The target is Hcp, the type VI secretion system tube protein, from Cellulomonas.

Target sequence: MSTHAYLRIESVEGGSTDRHHEGWIEVRSFTWSETSGAGAGGHAAVSGRVTASPLVVTADVSVASPRLMVACARNERFDVAELEVVQAGENGGRPFLRWRLQDVVVSGYAVTAEDFLPVDTITLRFESLRFDVVPQQPDGTPGSPVTGEVDFTRPSR

Starting minibinder: DEEEEEEEDEEIIELFLELLELMKNEPKKYDRDELFHLFDMLKNAVGNPELLAQFKAEFEAFKAKNQ

Backbone model:
């Protein structure tokens, strides 16, 4: 069983030839985290903003790469970016995890040599995130989506 | 001015892709540190015509050295 991840940034042409993700950026890996100011020590009245890391993506350097390099240097804003994760042979290749990021900036771009070909590290900051998880039912069909939203411009609570 | 910046950005994109093609077509021919230097210089050349001119000169020298 293998998973594939794809990133789409509005107006950015990627190199994917996947039939459900044509023109997306093929993703090697991604990392994201968030931390609540609520505290783990049982403080019922703790308040503060949810803090989140940027979304950090690695991908092979592709036709998208110089466009993202320029976007980073120009501090260009994008309305929407989407990250989708697909499990091979599941849901007809449809994603089981979908993220929709809003008000996105490419805040970092780096090229490294991890193999014969260079690898991009792309850092995306964003104002809000909507995500869907689509579980698989026992008969192999998609279940009901589980949806969440987080807006990082507002304090939690 | 926005049109001039777009033309320079388009040129930078094309130069990046040319550099990438060199790496993909002959991956063991070129010194990796020199390639990273060129990629980094090109990144810093966005919005900097003096650095773009320097990059072009270094890139031509790099190609001539490795032909």
């Amino acid at each position: 069983m293998s998973t594939h991840a794809y990133l789409r940034i509005e107006s950015v042409e990627g190199g994917s030839t996947d039939r459900h993700h044509e023109g997306w950026i093929e993703v090697r890996s991604f990392t994201w985290s968030e931390t609540s100011g609520a505290g783990a020590g049982g403080h019922a009245a703790v308040s503060g903003r949810v803090t989140a890391s940027p979304l950090v993506v690695t991908a092979d350097v592709s036709v998208a790469s110089p466009r993202l390099m320029v976007a980073c240097a120009r501090n260009e804003r994008f309305d929407v970016a989407e990250l989708e994760v697909v499990q091979a042979g599941e849901n007809g290749g449809r994603p089981f995890l979908r993220w929709r990021l809003q008000d996105v900036v490419v805040s970092g771009y780096a090229v490294t040599a991890e193999d014969f070909l260079p690898v991009d590290t792309i850092t995306l900051r964003f104002e809000s995130l909507r995500f869907d998880v689509v579980p698989q039912q026992p008969d192999g069909t998609p279940g009901s989506p589980v949806t969440g939203e987080v807006d990082f411009t507002r304090p939690s609570r | 001015d926005e049109e001039e910046e777009e033309e320079e950005d388009e040129e930078i994109i094309e130069l990046f892709l040319e550099l990438l093609e060199l790496m993909k077509n002959e991956p063991k021919k070129y010194d990796r540190d020199e390639l990273f230097h060129l990629f980094d210089m090109l990144k810093n050349a966005v919005g900097n015509p003096e650095l773009l001119a320097q990059f072009k000169a270094e890139f031509e020298a790099f190609k001539a050295k490795n032909q």

All structures and outcomes here come from computational prediction and may not match how the proteins really bind.

The first round made the binder substitutions Met23Leu/Lys28Glu. Met23, in the first helix, lay against the target's Pro118, and Lys28, in the following loop, against its Phe116. Predicted binding was essentially unchanged, and the starting design remained the parent, the design on which the next substitutions were made. Leucine kept the proline contact, while glutamate made no lasting contact, which suggests that the lysine's touch on Phe116 contributed little.

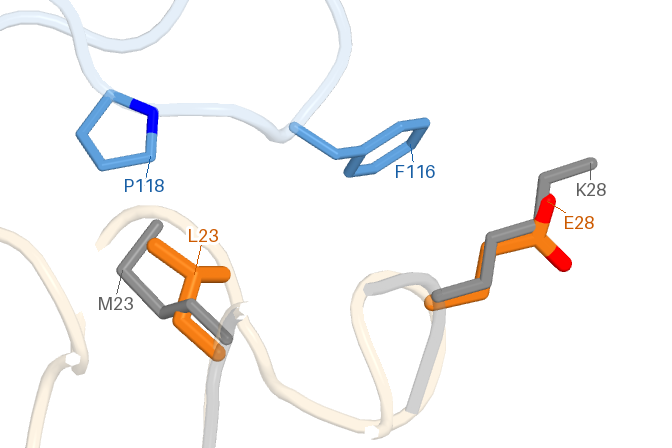
Met23Leu/Lys28Glu beside target Phe116 and Pro118, with old side chains gray, new ones orange and target residues blue. These views use one predicted model apiece and draw its polar contacts as dashes; the text counts only contacts that most of the models share.

Lys24Val/Lys43Tyr replaced a lysine in each binder helix, the first resting on target Leu117 and the second on Met69. The pair was predicted to impair binding severely and was dropped. The model could no longer place the binder reliably. Lysine offers a flexible hydrocarbon stem that neither short, branched valine nor a rigid ring reproduces, so either substitution could have been responsible.

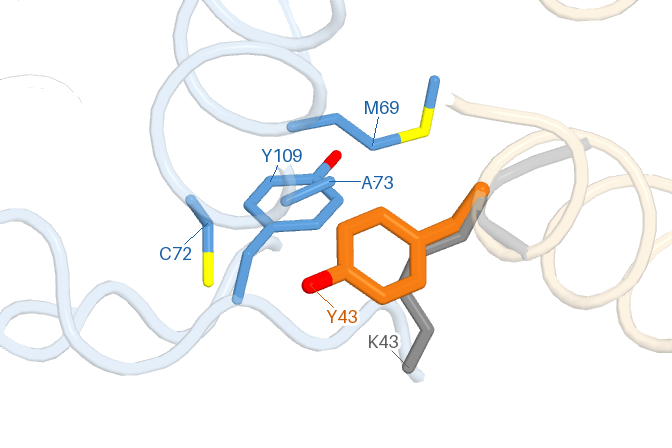
Lys43Tyr laid onto the parent's pose, with target Met69, Cys72, Ala73 and Tyr109.

In Lys28Glu/Leu42Lys, the loop lysine on target Phe116 changed along with a second-helix leucine that only grazed Met69. The modelled interaction got far weaker, with no dependable binding arrangement, and the parent stayed. Since Lys28Glu had been tolerated earlier, suspicion falls on Leu42Lys, which may have put a charge where the interface or the binder's own core needed a hydrophobic group.

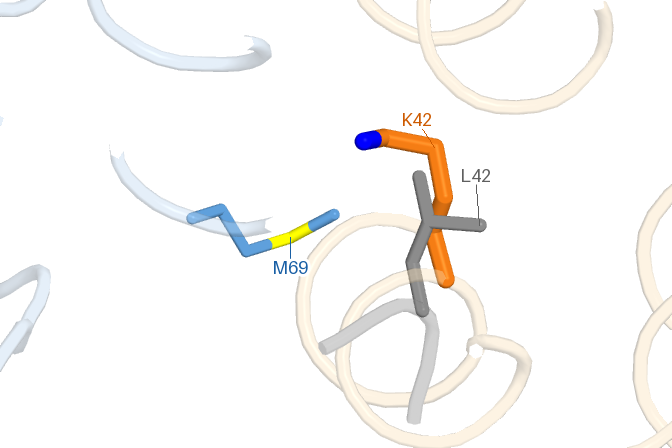
Leu42Lys next to target Met69.

Next came Leu20Ile/Arg32Leu. The binder's Leu20 touched target Val61 and Ser62, while Arg32, in the second helix, leaned on Phe116 and hydrogen-bonded to the backbone of Asp115 and Phe116. This variant was a poorer predicted binder and was set aside. Ile20 traded Ser62 for Pro118, and Leu32 kept the Phe116 contact without the hydrogen bonds. Either change might explain the decline, which came despite added contacts from the binder's Asp9 and Phe16.

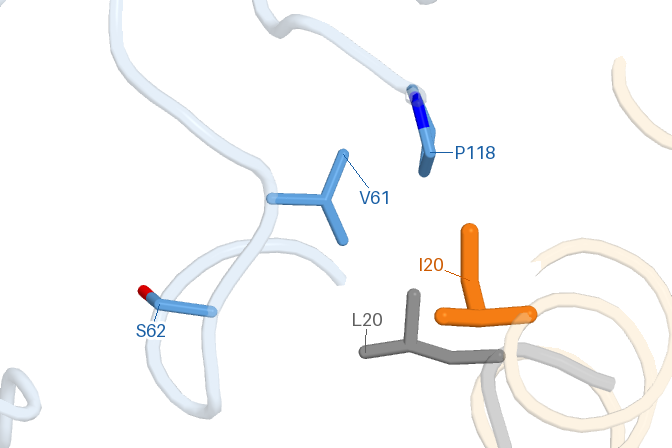
Leu20Ile among target Val61, Ser62 and Pro118.

Leu20Met/Val46Thr altered the same leucine and a binder loop valine that sat against target Val70, Ala73 and Arg74. Predicted binding held about level, so the parent was retained. Methionine preserved the contacts with Val61 and Ser62, and threonine kept Ala73 and Arg74 but lost Val70. Both positions apparently accepted a replacement of similar size.

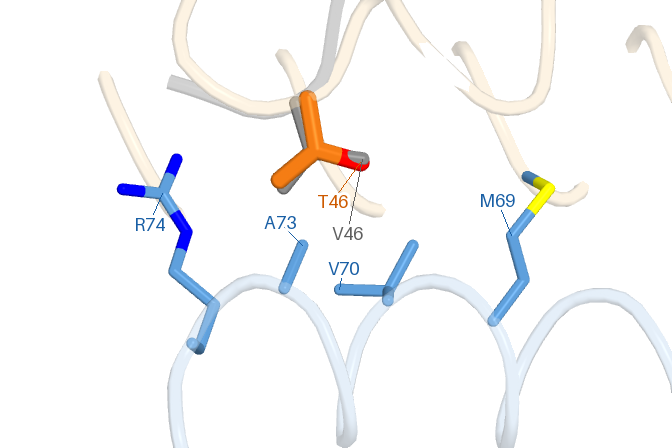
Val46Thr with target Met69, Val70, Ala73 and Arg74.

Phe16His/Leu20Gly changed neighbours on one face of the binder's first helix. Phe16 nestled among target Val61, Ser65, Pro66 and Met69, with Leu20 alongside on Val61 and Ser62. The substitutions were predicted to destabilize the complex greatly and were discarded. No credible docking remained, probably because a polar ring and a missing side chain together stripped away much hydrophobic surface. Glycine also tends to loosen helices.

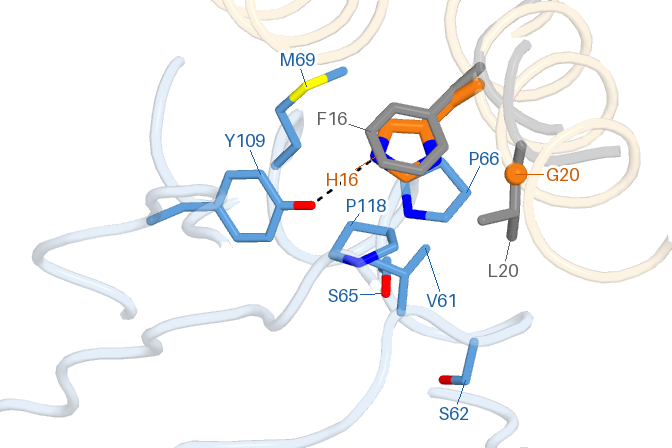
Phe16His/Leu20Gly with target Val61, Ser62, Ser65, Pro66, Met69, Tyr109 and Pro118.

Phe16Tyr/Leu17Ile paired a change to that phenylalanine with one to the adjacent leucine, which touched target Val63 and Pro66. The modelled interaction got weaker, and the parent stood. Tyr16 kept the ring's contacts and added a hydrogen bond to target Tyr109, but Ile17 lost Val63 and only brushed Pro66. The new bond may not have repaid the lost packing or the cost of taking a hydroxyl out of water.

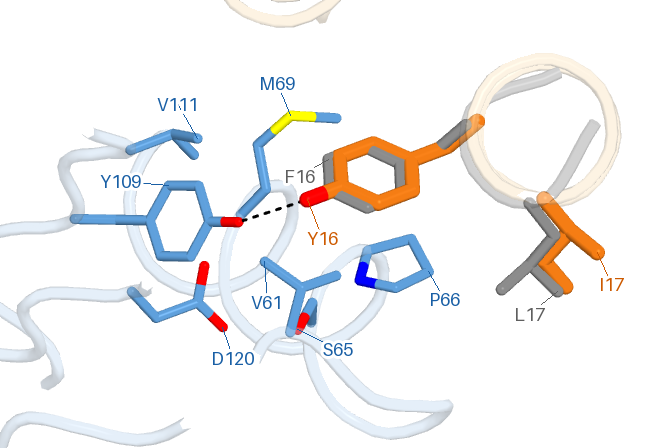
Phe16Tyr/Leu17Ile with target Val61, Ser65, Pro66, Met69, Tyr109, Val111 and Asp120.

Earlier in the first helix, Asp9Glu/Ile13Val replaced an aspartate that touched target Val70 and formed a salt bridge with Arg74, and an isoleucine that lay on Pro66. This pair was predicted to weaken binding and was not kept. Glu9 bridged to both Arg67 and Arg74, and Val13 still met Pro66. Elsewhere in the binder, Glu8 took over Glu5's salt bridge to Arg74, and Leu20 lost touch with Ser62. Exposed salt bridges often yield little, and perhaps could not offset a smaller hydrophobic side chain.

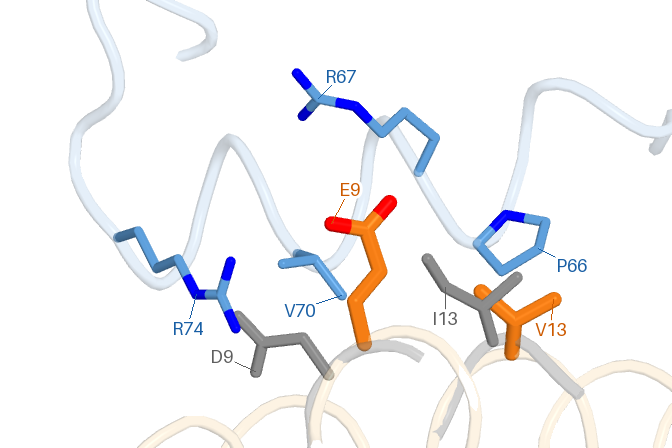
Asp9Glu/Ile13Val with target Pro66, Arg67, Val70 and Arg74.

Asp9Glu/Arg32Tyr combined the same change opposite target Arg74 with replacement of the arginine that gripped the backbone of Asp115 and Phe116. The result was a much poorer predicted binder, and it too was dropped. Its position on the target was uncertain. Glu9 had allowed a defined complex in the previous round, so a bulky ring at position 32 is the likelier culprit, though it was not tested alone.

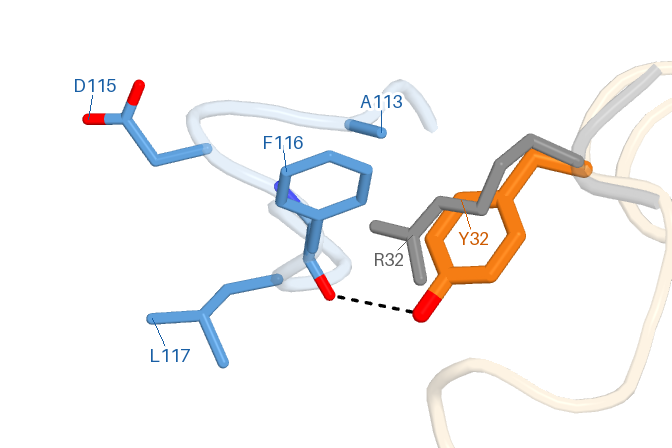
Arg32Tyr near target Ala113, Asp115, Phe116 and Leu117.

Asp1Ser/Leu20Trp changed the binder's first residue, which had no steady partner, and the leucine over target Val61 and Ser62. Binding was predicted to improve, and this design became the parent. Ser1 stayed clear of the target, whereas Trp20 kept both contacts and extended to Val63. The broad indole ring plausibly covered more of this largely nonpolar loop, although a contribution from Ser1 cannot be excluded.

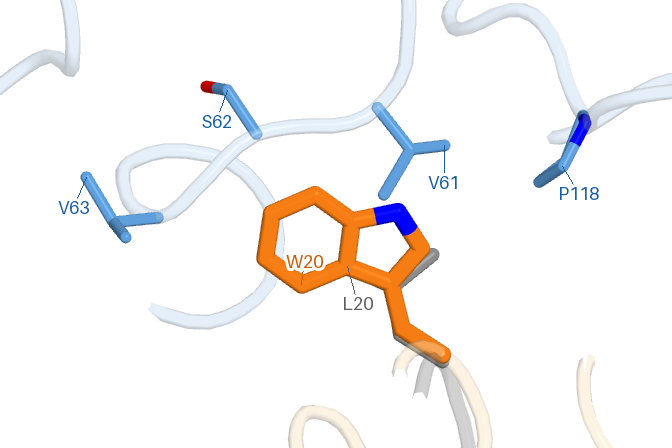
Leu20Trp against target Val61, Ser62, Val63 and Pro118.

On the new parent, Phe16Leu/Arg32Lys exchanged the ring among target Val61, Ser65, Pro66 and Met69, and the arginine near Phe116. The modelled interaction became much weaker, and neither substitution was carried forward. No trustworthy complex emerged. Both swaps look conservative, but leucine may have underfilled the space occupied by the ring, and the lysine's share of the damage is unknown.

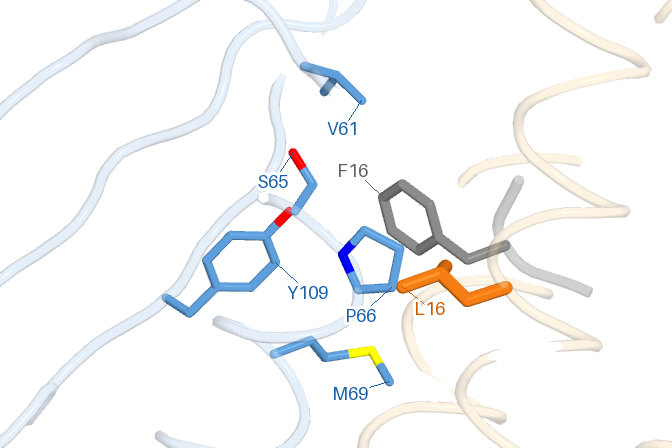
Phe16Leu with target Val61, Ser65, Pro66, Met69 and Tyr109.

Ile13Asp/Phe36Ala removed a hydrophobic side chain from each binder helix. Ile13 now touched target Pro66 and Val70, and Phe36 spread across Val111, Thr112, Ala113 and Pro118. A large destabilization of the complex was predicted, so the parent was unchanged. The binder found no convincing placement. Aspartate probably suited the nonpolar patch badly, even with Arg67 nearby, and alanine may have been too small to cover the target's strand.

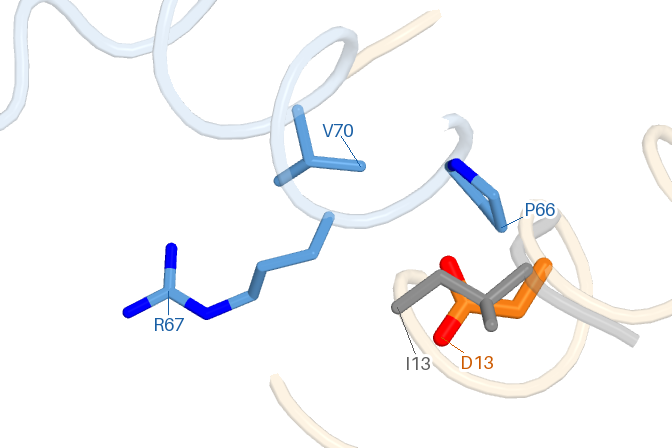
Ile13Asp beside target Pro66, Arg67 and Val70.

Glu14Ala/Met23Leu involved a binder glutamate with no regular target contact and the methionine on Pro118. There was no appreciable change in predicted binding, and the variant was not adopted. Ala14 stayed out of the interface, Leu23 again met Pro118, and the binder's Val46 picked up a contact with Val70. As in the first round, leucine seemed an adequate stand-in for Met23.

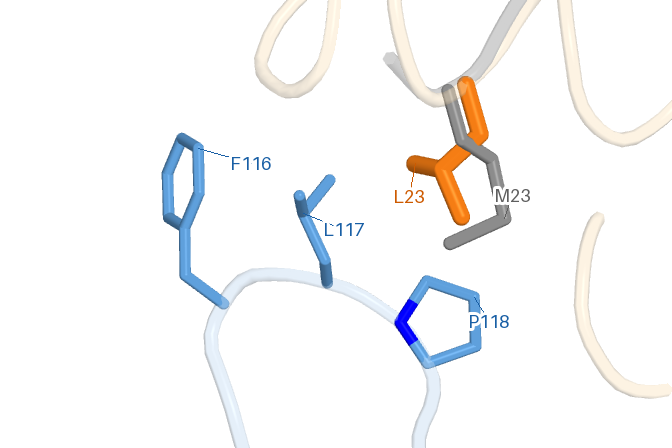
Met23Leu with target Phe116, Leu117 and Pro118.

In Ile13Met/Leu38Phe, the isoleucine on target Pro66 and Val70 changed together with a second-helix leucine outside the interface. The pair was predicted to strengthen binding and formed the next parent. Met13 retained both contacts and also reached Arg67, while Phe38 made no steady contact with the target. Methionine's longer, flexible chain may have fitted the target helix better, or Phe38 may have helped through the binder's own fold.

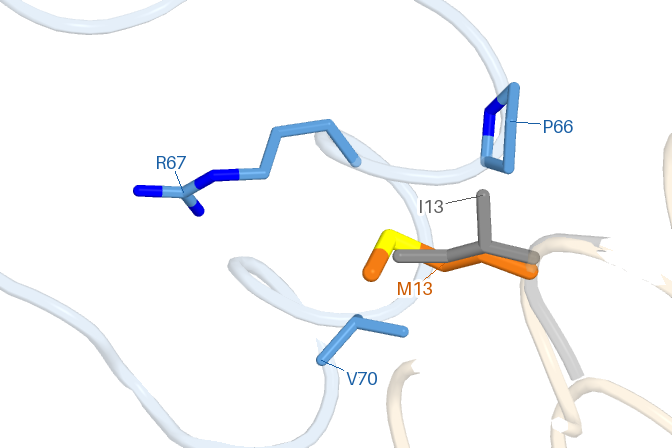
Ile13Met against target Pro66, Arg67 and Val70.

Met13Ile/Phe36Val undid the methionine on target Pro66, Arg67 and Val70 and shrank the ring on Val111, Thr112, Ala113 and Pro118. The modelled interaction was about as strong as before, and the parent was kept. Ile13 touched only Pro66 and Val36 only Thr112 and Ala113, while the binder's Lys43 gained Tyr109. The ring was evidently dispensable. Both substitutions may have been neutral, or a gain from one may have hidden a loss from the other.

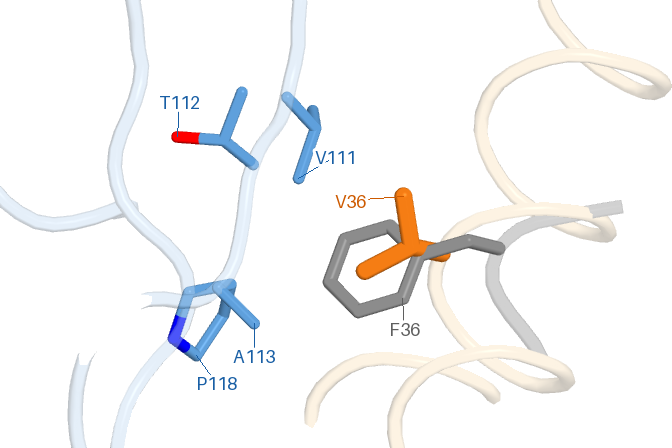
Phe36Val with target Val111, Thr112, Ala113 and Pro118.

Arg32Pro/Phe36Val made the same change over the target's strand and replaced the arginine, which in this parent only skimmed Ala113, Asp115 and Phe116. This was a better predicted binder, and it took over as the parent. Pro32 settled against Phe116, and Val36 against Thr112 and Ala113. The binder's Met23, Lys28 and Phe39 gained contacts with Leu117, Phe116 and Pro118, respectively. Compact side chains may have let the binder sit closer, and proline is often comfortable at the start of a helix. The arginine's hydrogen bonds had already faded, so there was probably little to lose.

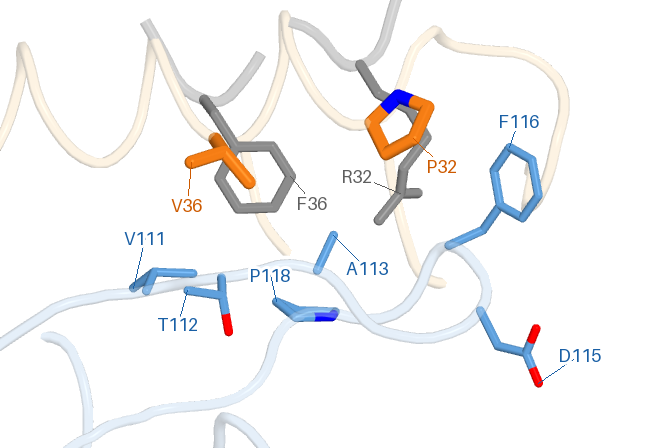
Arg32Pro/Phe36Val with target Val111, Thr112, Ala113, Asp115, Phe116 and Pro118.

Val36Tyr/Leu42Ile changed the binder's valine on target Thr112 and Ala113 and its leucine on Met69. These substitutions were predicted to impair binding and were left behind. Ile42 still touched Met69, but Tyr36 made only glancing contact with Val111 and Ala113. The binder also lost contacts from Phe16 to Tyr109 and from Met23 to Leu117, along with a hydrogen bond from Lys43 to the Tyr109 backbone. The larger ring may have disturbed the closer fit, though isoleucine could share the blame.

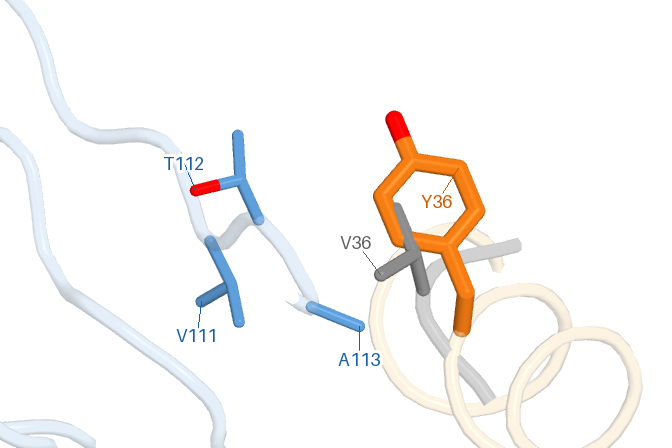
Val36Tyr beside target Val111, Thr112 and Ala113.

The best design overall carried Asp1Ser/Ile13Met/Leu20Trp/Arg32Pro/Phe36Val/Leu38Phe. It was a far better predicted binder than the starting design, with a confidently modelled interface.

Final sequence: SEEEEEEEDEEIMELFLELWELMKNEPKKYDPDELVHFFDMLKNAVGNPELLAQFKAEFEAFKAKNQ

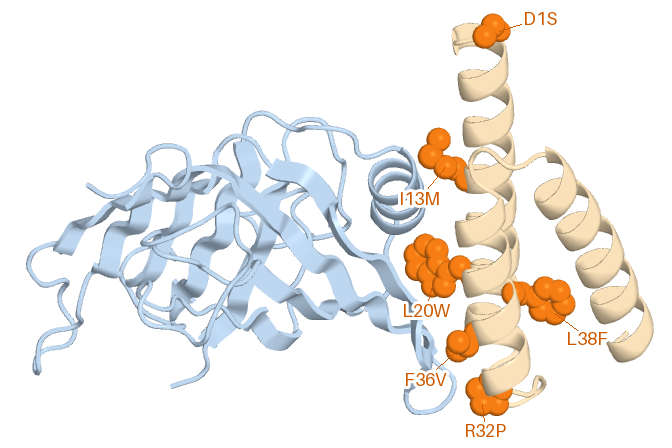
The final complex, with the target pale blue, the binder pale orange and side chains that differ from the start as orange spheres.

For this target, the predictions favor a mostly hydrophobic binding face. On the binder's first helix, that means phenylalanine at 16 among target Val61, Ser65, Pro66, Met69 and Tyr109, and tryptophan at 20 over Val61 to Val63 and Pro118. Methionine or isoleucine at 13 and leucine at 17 cover Pro66, and methionine or leucine at 23 meets Pro118. At the edge, the binder's Glu5 and Asp9 pair with target Arg74, and valine or threonine fits at 46.

On the second helix, the predictions favor compact Pro32 and Val36 together, facing target Phe116, Thr112 and Ala113. They are supported by the binder's Phe39 on Val111 and Pro118, and by Leu42 and Lys43 on Met69, with the lysine also bonding to the Tyr109 backbone.

The changes to avoid, with the caution that each was seen only in a pair, are charge at 13 or 42, histidine, leucine or tyrosine at 16, glycine at 20, alanine at 36, and tyrosine at 32, 36 or 43. Added hydrogen bonds and salt bridges did not ensure stronger predicted binding, and the gains came with closer or broader nonpolar contact.